Scientist: The target is a C2H2-type domain-containing protein from Rotaria.

Target sequence: MKSLPVECSFCQWTGVLNNYQEHLDQSHPNLTCEFCHEHFNSVNDFNEHKVSKCQKMIVQCKLKDFGCNEQIIRAKIKDHYLSERHQHAIIKLIRQSSLQSNDQQIHIDLP

Starting minibinder sequence: SRRERRMLRRVARRKIRRIRILLIMLRRQRGSSHPSPEIIREIEDEIMFNGIMLRIINRMLAQ

Predicted complex (target, then binder):
């Protein structure tokens, strides 16, 4: 009787879901974030950490449209935006925001 | 100019209101039965960027 097939996110192992936790425990006993070196015992917690919680993760600057292709540590992205290099771009965005009168609408759309 | 300063204060109030809404959305996401890490990250990033805009507006108004 077949169980649901799965592939490991961390290596080339493949198998069935019933065996996946045993594989993680034996082959990946200490899931460690490559950015902040925090340890995890769950693949789900590890992935959530890397997506949303790791402050040492490398992120892309949001001002690509103004010529910045830098990648910055998430914890330092605030200081990056406050640098003199980006102030003129952010001032331009502030002035563009003042010209739009669509604050009656919603909040639902993502960037 | 006086007109630009009035507009900057209006934008600042709008950003403060937006951050307040985003904080409510963030609390709702964190307290849901199935929180989405991607949505939480997007909300946090928007709060941070609006805060940066407010800081720069305040610098402009202080001149």
């Amino acid at each position: 009787m077949k169980s649901l097939p799965v592939e490991c996110s961390f290596c080339q192992w493949t198998g069935v879901l019933n065996n996946y936790q045993e594989h993680l425990d034996q082959s990946h006993p200490n899931l460690t974030c490559e950015f902040c070196h925090e340890h995890f015992n769950s693949v789900n917690d590890f992935n959530e950490h890397k997506v949303s919680k790791c402050q040492k993760m490398i992120v892309q600057c949001k001002l690509k449209d103004f010529g910045c292709n830098e990648q910055i540590i998430r914890a330092k992205i605030k200081d990056h935006y406050l640098s003199e290099r980006h102030q003129h771009a952010i001032i331009k965005l502030i002035r563009q925001s003042s010209l739009q009168s669509n604050d009656q609408q919603i909040h639902i759309d993502l960037p | 100019s006086r007109r630009e300063r009035r507009m900057l204060r209006r934008v600042a109030r709008r950003k403060i209101r937006r951050i307040r809404i985003l904080l409510i959305m963030l609390r709702r996401q964190r307290g849901s039965s199935h929180p989405s890490p991607e949505i939480i990250r997007e909300i946090e990033d928007e709060i941070m960027f609006n805060g940066i805009m407010l800081r720069i507006i305040n610098r402009m108004l202080a001149q």

All structures and effects on binding discussed here are inferred by computation, not observed.

The first variant is M7Q/E38F/I52M/M53L. What do those binder residues touch, and how does it fare?

Colleague: Met7 rests on the target's Ser98, Glu38 on its Val51, Ile52 on its Lys78, Tyr81 and Leu82, and Met53 on its Leu93 and Ile94. The variant ranks far worse than the starting design, with no reliable binding pose. Reshaping the hydrophobic face may spoil the fit, but no single mutation can be blamed. The start remains the template, the best design so far.

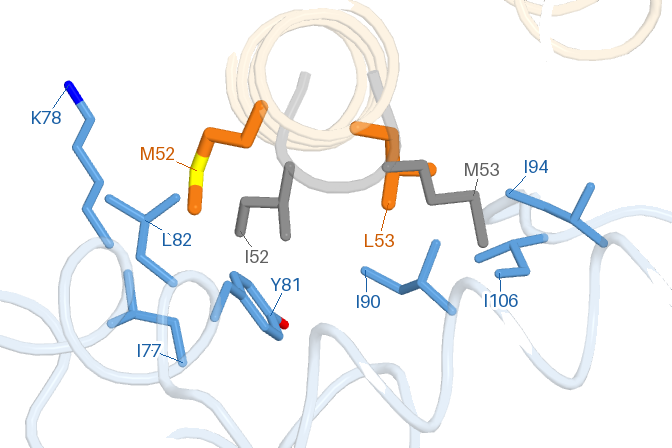
I52M/M53L near target Tyr81, Leu82 and Ile94, with old side chains gray, new ones orange and target residues blue. Each close-up shows one of several predicted models, with close polar atoms joined by dashes; only those that persist from model to model count as bonds in the text.

Scientist: What about M60R alone?

Colleague: Met60 lies against the target's Ile91. The mutation is predicted to weaken binding. Arginine only grazes Ile91, and binder Met53 and Ile56 lose their packing on target Leu93 and Ile94, respectively. A charged group probably suits this nonpolar patch poorly.

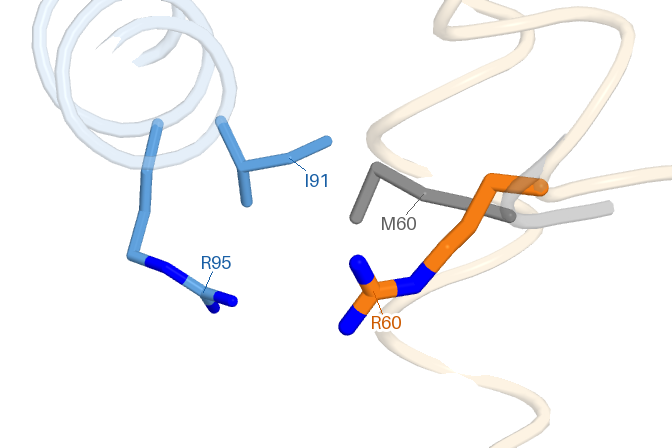
M60R beside target Ile91 and Arg95.

Scientist: How does P37E/R41Y/I52Q/R55T do?

Colleague: Pro37 sits on target Glu48 and Val51, Arg41 on target Arg74, and both Ile52 and Arg55 on target Leu82. The calculation strongly disfavors this variant and yields no dependable complex. Polar glutamine at the largely hydrophobic site of position 52 is one possible cause.

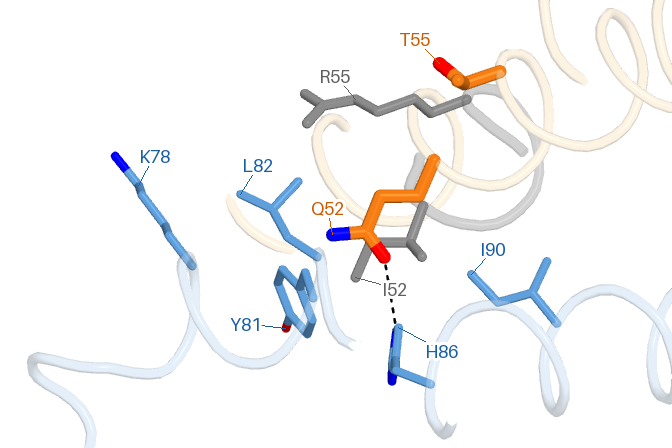
I52Q/R55T with target Lys78, Tyr81 and Leu82.

Scientist: And R14K/I52L/I56E/R59L?

Colleague: Arg14 hydrogen-bonds to the target backbone at Ser97 and Gln100. Ile52 lies by target Tyr81, Ile56 covers target Ile90 and Ile94, and Arg59 brushes target Leu82 and Gln87. The set is predicted to impair binding severely, and its placement is uncertain. Burying glutamate against isoleucines would plausibly be costly.

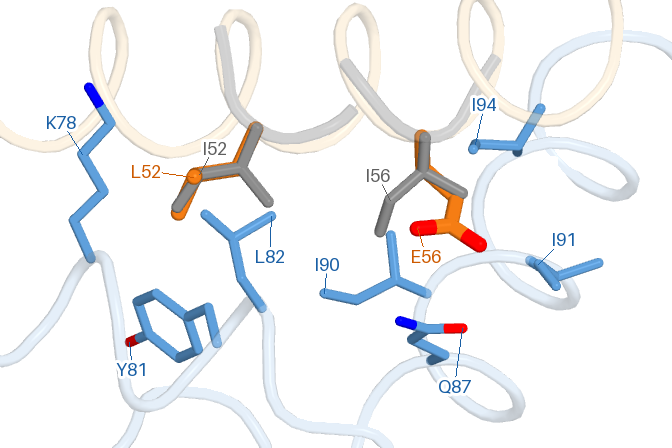
I52L/I56E laid onto the earlier design's pose, near target Tyr81, Leu82, Ile90 and Ile94.

Scientist: What happens with F49M?

Colleague: Phe49 packs against the target's Tyr81 and Leu93. This mutation alone ranks far worse, leaving no convincing pose. In this template, flexible methionine apparently cannot replace the broad, rigid surface of the ring.

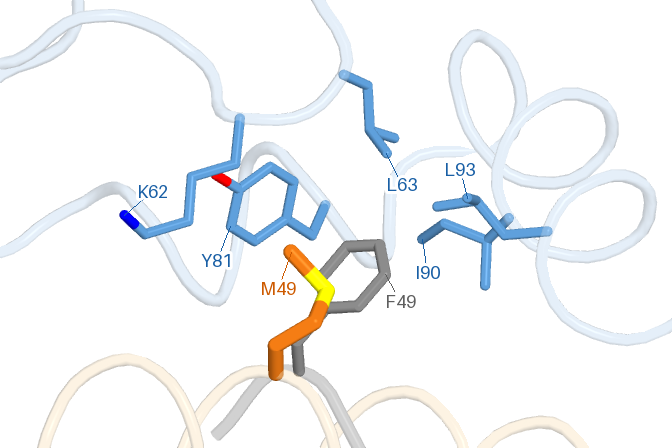
F49M among target Leu63, Tyr81 and Leu93.

Scientist: Next is R41G/E44D/R55I/I56L.

Colleague: Arg41 meets target Arg74, Arg55 lies on target Leu82 near Lys78, and Ile56 contacts target Ile90 and Ile94. Glu44 has no steady partner. The variant is predicted to diminish binding greatly, and no trustworthy arrangement emerges. Any relief of charge repulsion may be outweighed by glycine loosening the helix or by altered packing.

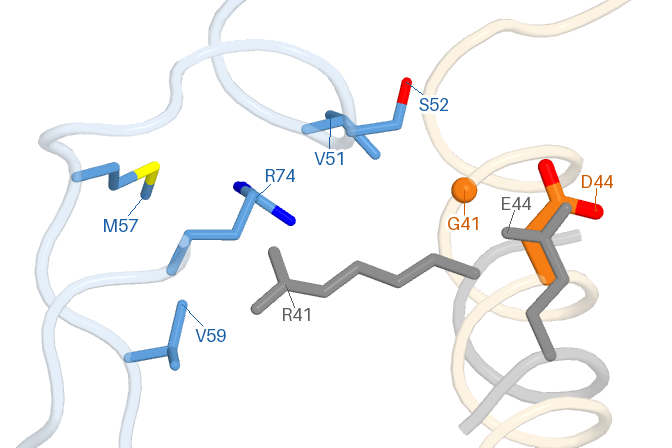
R41G/E44D near target Val51, Ser52 and Arg74.

Scientist: What does I52V do?

Colleague: Ile52 touches the target's Lys78, Tyr81 and Leu82. Valine is predicted to improve binding, so this becomes the template. Val52 keeps the contacts with Tyr81 and Leu82 but no longer presses on Lys78. It retains isoleucine's branching near the backbone with one carbon fewer, which may fit a tight space more comfortably.

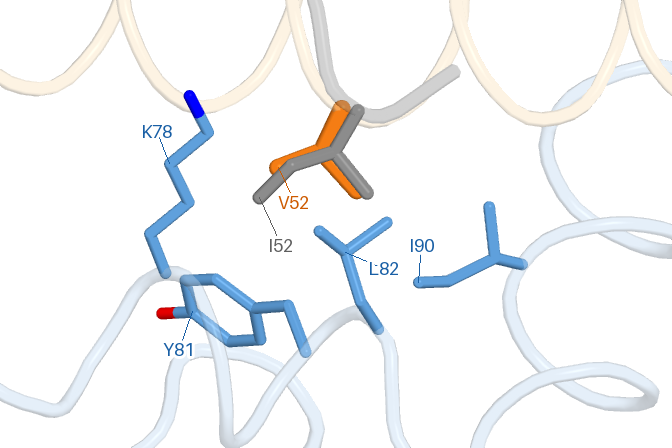
I52V with target Lys78, Tyr81, Leu82 and Ile90.

Scientist: On that template, how does R10M/E38F/E42K/E46N fare?

Colleague: Arg10 skims target Ser98, Glu38 rests on target Val51, and Glu42 and Glu46 both meet target Ile108. The variant ranks worse. Met10 packs against Ser98 and Lys42 hydrogen-bonds to the backbone of target Asp109, but Phe38 hardly reaches Val51. The Ile108 contacts disappear, as does binder Arg41's packing on target Ser52. The gains seem not to cover the losses.

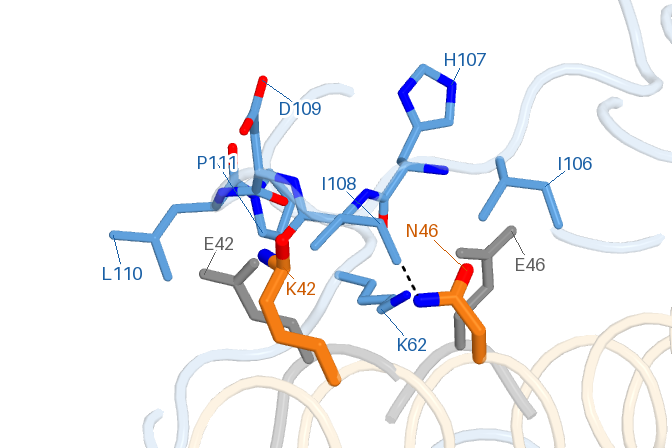
E42K/E46N near target Lys62, His107, Ile108 and Asp109.

Scientist: What about R41H/I43V/D45W/M53L?

Colleague: Arg41 now hydrogen-bonds to the backbone of target Val51, Asp45 forms a salt bridge with target Arg74, and Met53 covers target Leu93 and Ile94. Ile43 makes no lasting contact. The combination is heavily disfavored by the calculation and has no well-defined pose. Exchanging a small acid for bulky tryptophan beside basic target residues could contribute.

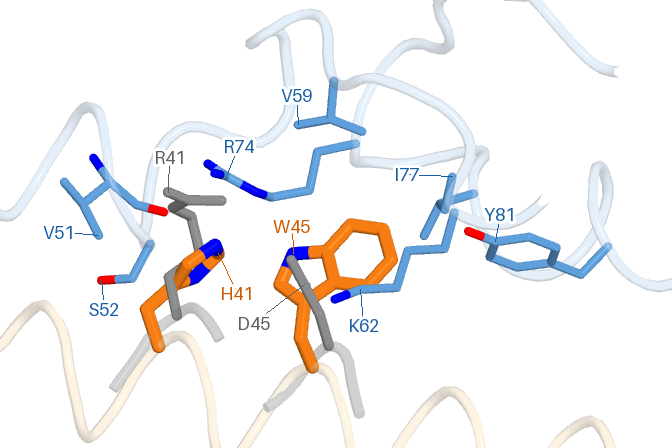
R41H/D45W with target Val51, Lys62 and Arg74.

Scientist: And E4Y/R14Q/R41K/G51E?

Colleague: Glu4 pairs with target Arg95, while Arg14 and Arg41 hydrogen-bond to the target backbone at Ser97 and Val51, respectively. Arg41 also lies near the like-charged target Arg74, and binder Gly51 has no steady contact. The variant is predicted to boost binding and becomes the template.

The binder's Glu51 forms a salt bridge with target Lys78, and Lys41 stays on Val51 without crowding Arg74. Tyr4 and Gln14 make only glancing contacts, but binder Val11 gains packing on target Ile94, and binder Lys15 a hydrogen bond to Ser97. Better charge matching is a plausible reason, though the mutations are not separated.

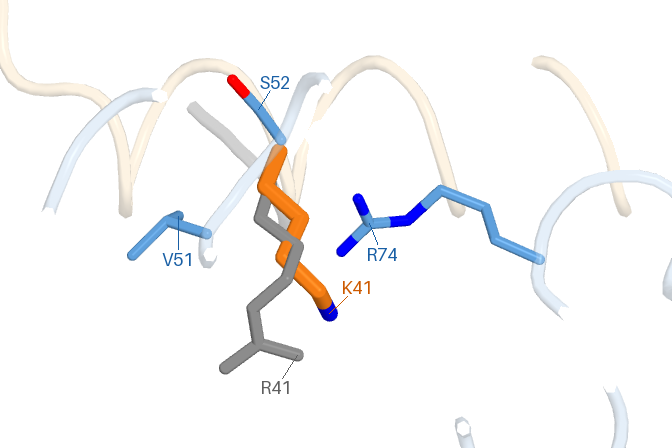
R41K beside target Val51, Ser52 and Arg74.

Scientist: How does K15R/D45P/E46P/M60F compare?

Colleague: Lys15 makes that bond to target Ser97, Asp45 and Glu46 lightly touch target Lys62, and Met60 sits on target Ile91. The changes are predicted to weaken binding sharply, with no reliable placement. Proline lacks the backbone hydrogen that helices need, so consecutive prolines probably disrupt the binder's second helix.

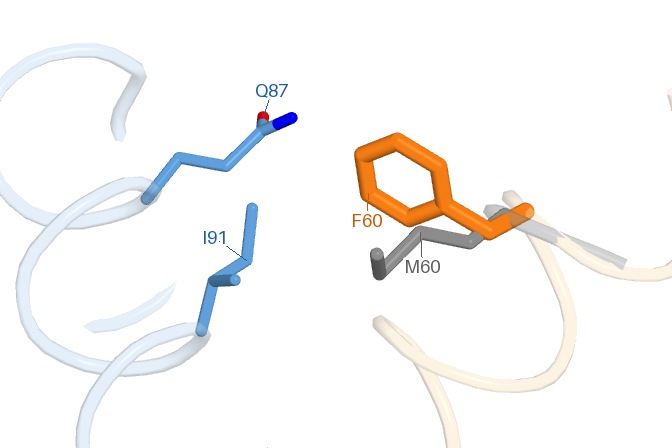
M60F laid onto the earlier design's pose, near target Gln87 and Ile91.

Scientist: What comes of E38D/E46K/F49D/E51M?

Colleague: Glu38 contacts target Val51, Glu46 grazes target Lys62, Phe49 nestles among target Leu63, Tyr81 and Leu93, and Glu51 pairs with target Lys78. This ranks far worse, and the complex is unresolved. Likely liabilities include a charge in the hydrophobic site at 49 and the loss of the salt bridge.

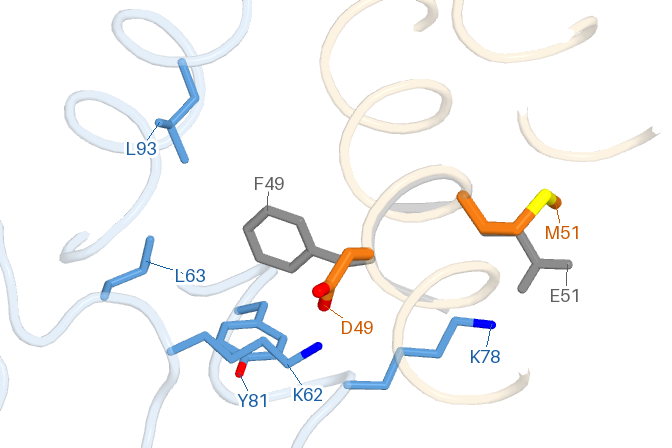
F49D/E51M laid onto the earlier design's pose, with target Leu63, Lys78, Tyr81 and Leu93.

Scientist: Next is P37D/E38D/E46S/V52A.

Colleague: Pro37 and Glu38 lie on target Val51, Glu46 just reaches target Lys62, and Val52 fits against target Tyr81, Leu82 and Ile90. The variant is predicted to impair binding greatly and finds no dependable pose. Alanine may underfill the site at 52, and Asp37 could repel the target's Glu48.

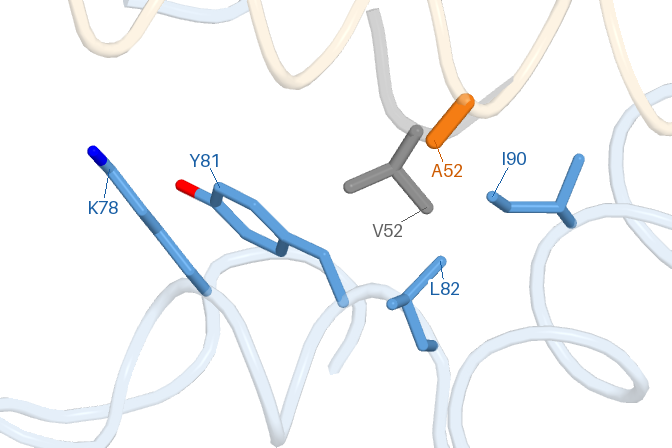
V52A among target Tyr81, Leu82 and Ile90.

Scientist: What about E38Y/E44Q/F49M/R55H?

Colleague: Glu38 rests on target Val51, Glu44 has no regular partner, and Phe49 meets target Leu63, Tyr81 and Leu93. Arg55 lies on target Leu82, close to the positive Lys78. The calculation favors this variant, and it becomes the template.

Tyr38 keeps the Val51 contact, Gln44 brushes target Ser52, and Met49 packs only on Tyr81. His55 stays on Leu82 and, being mostly neutral, may ease repulsion from Lys78. F49M alone ranks far worse in the starting design, so either its cost depends on its surroundings or the other mutations compensate. The contacts do not say which.

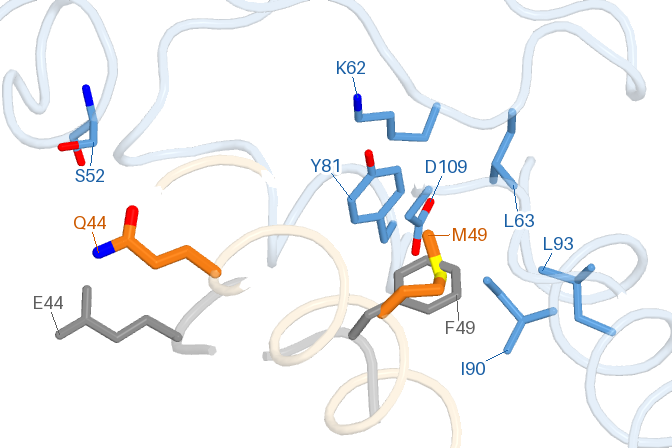
E44Q/F49M near target Ser52, Leu63, Tyr81 and Leu93.

Scientist: And V52M on that template?

Colleague: Val52 sits against the target's Tyr81, Leu82 and Ile90. Methionine is predicted to diminish binding greatly. It reaches target Lys78 but loses Ile90, while binder Met60 comes off target Ile91. Both isoleucine and methionine extend to Lys78 and rank below valine, suggesting that extra length here keeps the helix from seating well.

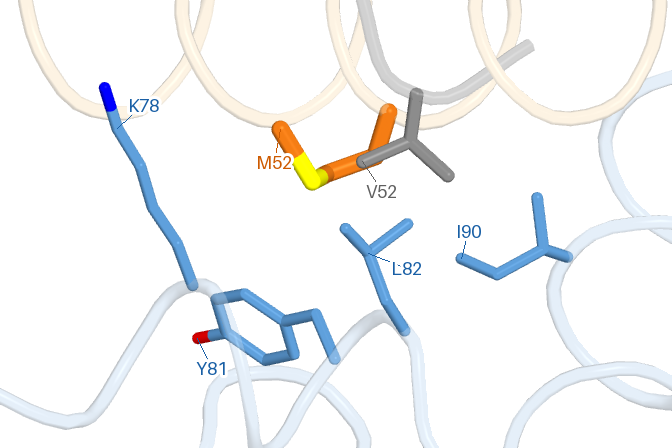
V52M with target Lys78, Tyr81, Leu82 and Ile90.

Scientist: What does the reversion Y4E do?

Colleague: Tyr4 only skims the target's Ile91 and Arg95. Predicted binding is essentially unchanged, and the template keeps tyrosine. Glu4 regains its salt bridge with Arg95, perhaps too exposed to water to add much. This suggests E4Y is not what drives the earlier gain.

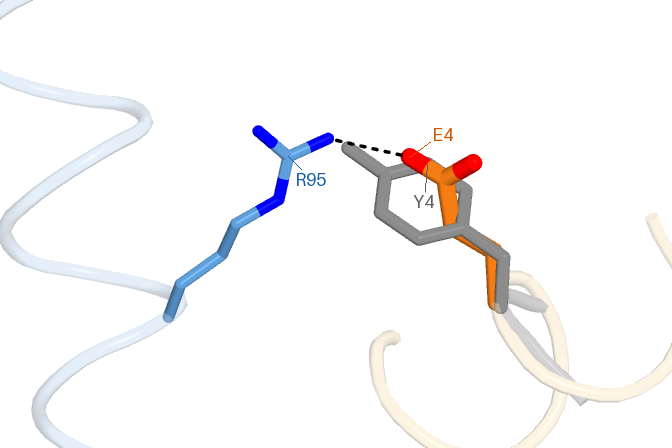
Y4E beside target Arg95, with the old binder laid onto the new pose.

Scientist: How does K15G/R18Y/I40L/D45Y fare?

Colleague: Lys15 hydrogen-bonds to target Ser97, Arg18 has no steady contact, and Ile40 grazes target Ser52. Asp45 now forms a salt bridge with target Lys62. The variant ranks far worse, without a credible pose. Glycine and tyrosine cannot reproduce that hydrogen bond and salt bridge, which may explain the drop.

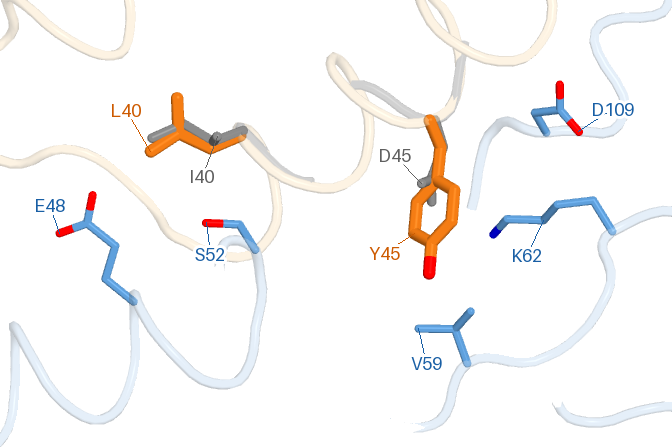
I40L/D45Y laid onto the earlier design's pose, near target Ser52 and Lys62.

Scientist: What happens with R10K/V11E/Q14G/E46I?

Colleague: Arg10 hydrogen-bonds to the backbone of target Ser98, and Val11 lies on target Ile94, Ser97 and Ser98. Gln14 brushes target Ser97 and Gln100, while Glu46 has no stable partner. The set is predicted to weaken binding. Glu11 hydrogen-bonds to Ser98 but gives up Ile94 and Ser97. Binder Lys10, Gly14 and Ile46 make no lasting contacts, and binder Met7 leaves Ser98. The new bond seems a poor trade for the first helix's packing.

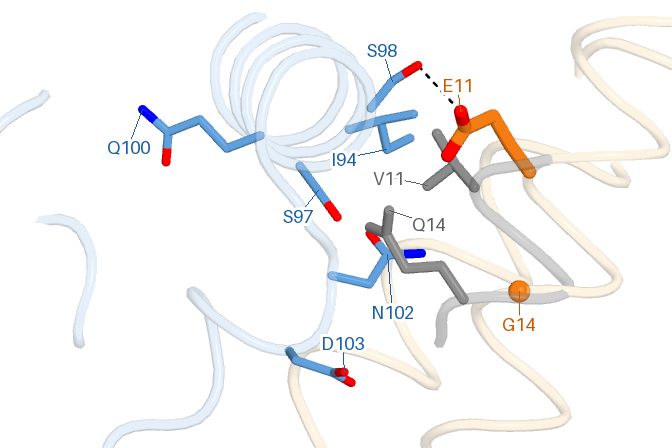
V11E/Q14G with target Ile94, Ser97, Ser98 and Gln100.

Scientist: And R10K/D45E/E46V/E51L?

Colleague: Arg10 holds target Ser98, Asp45 and Glu51 pair with target Lys62 and Lys78, respectively, and Glu46 is unengaged. The variant is strongly disfavored by the calculation, and its binding mode is unclear. Leucine cannot keep the Lys78 salt bridge, and the longer acid at 45 may sit less well.

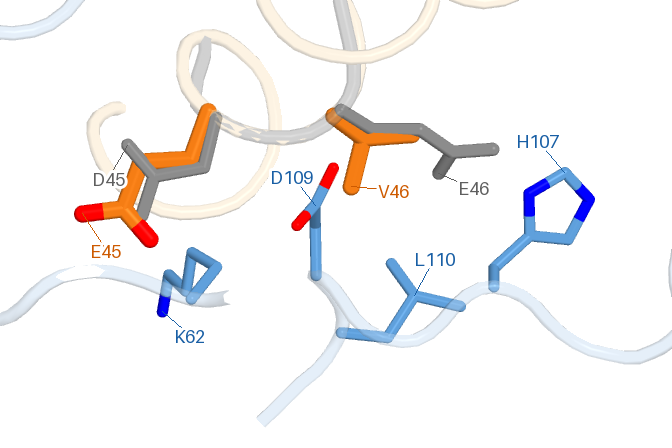
D45E/E46V laid onto the earlier design's pose, near target Lys62 and Asp109.

Scientist: Which design ranks best overall?

Colleague: The one combining I52V, E4Y/R14Q/R41K/G51E and E38Y/E44Q/F49M/R55H. It ranks far better than the start, and its interface is predicted with confidence.

Final sequence: SRRYRRMLRRVARQKIRRIRILLIMLRRQRGSSHPSPYIIKEIQDEIMMNEVMLHIINRMLAQ

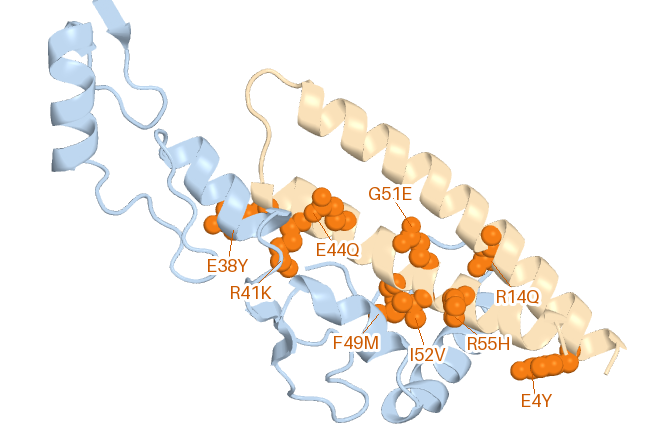
The final complex, with the target pale blue, the binder pale orange and side chains that differ from the start as orange spheres.

Scientist: So what does this target want from a binder?

Colleague: The predictions favor a hydrophobic helical face, here Met48, Met49, Val52, Met53, Ile56, Ile57 and Met60, laid across the target's Tyr81, Leu82, Ile90, Ile91, Leu93 and Ile94. Single mutations give the firmest lessons: compact valine is preferred at 52 over isoleucine or methionine, and methionine at 60 over arginine. Position 49 appears to need a sizable nonpolar side chain, with the choice depending on context.

Around that core, the favored design places Asp45 and Glu51 opposite target Lys62 and Lys78, and a mostly neutral His55 on target Leu82. Its Pro37, Tyr38 and Lys41 cover target Val51, while its Met7, Arg10, Val11 and Lys15 offer packing and hydrogen bonds around target Ser97 and Ser98. These preferences are less certain because they come from grouped mutations. With the same caution, the predictions argue against charges in the hydrophobic face, bulky aromatics at 45, loss of the acid at 51 and prolines in the middle of the second helix.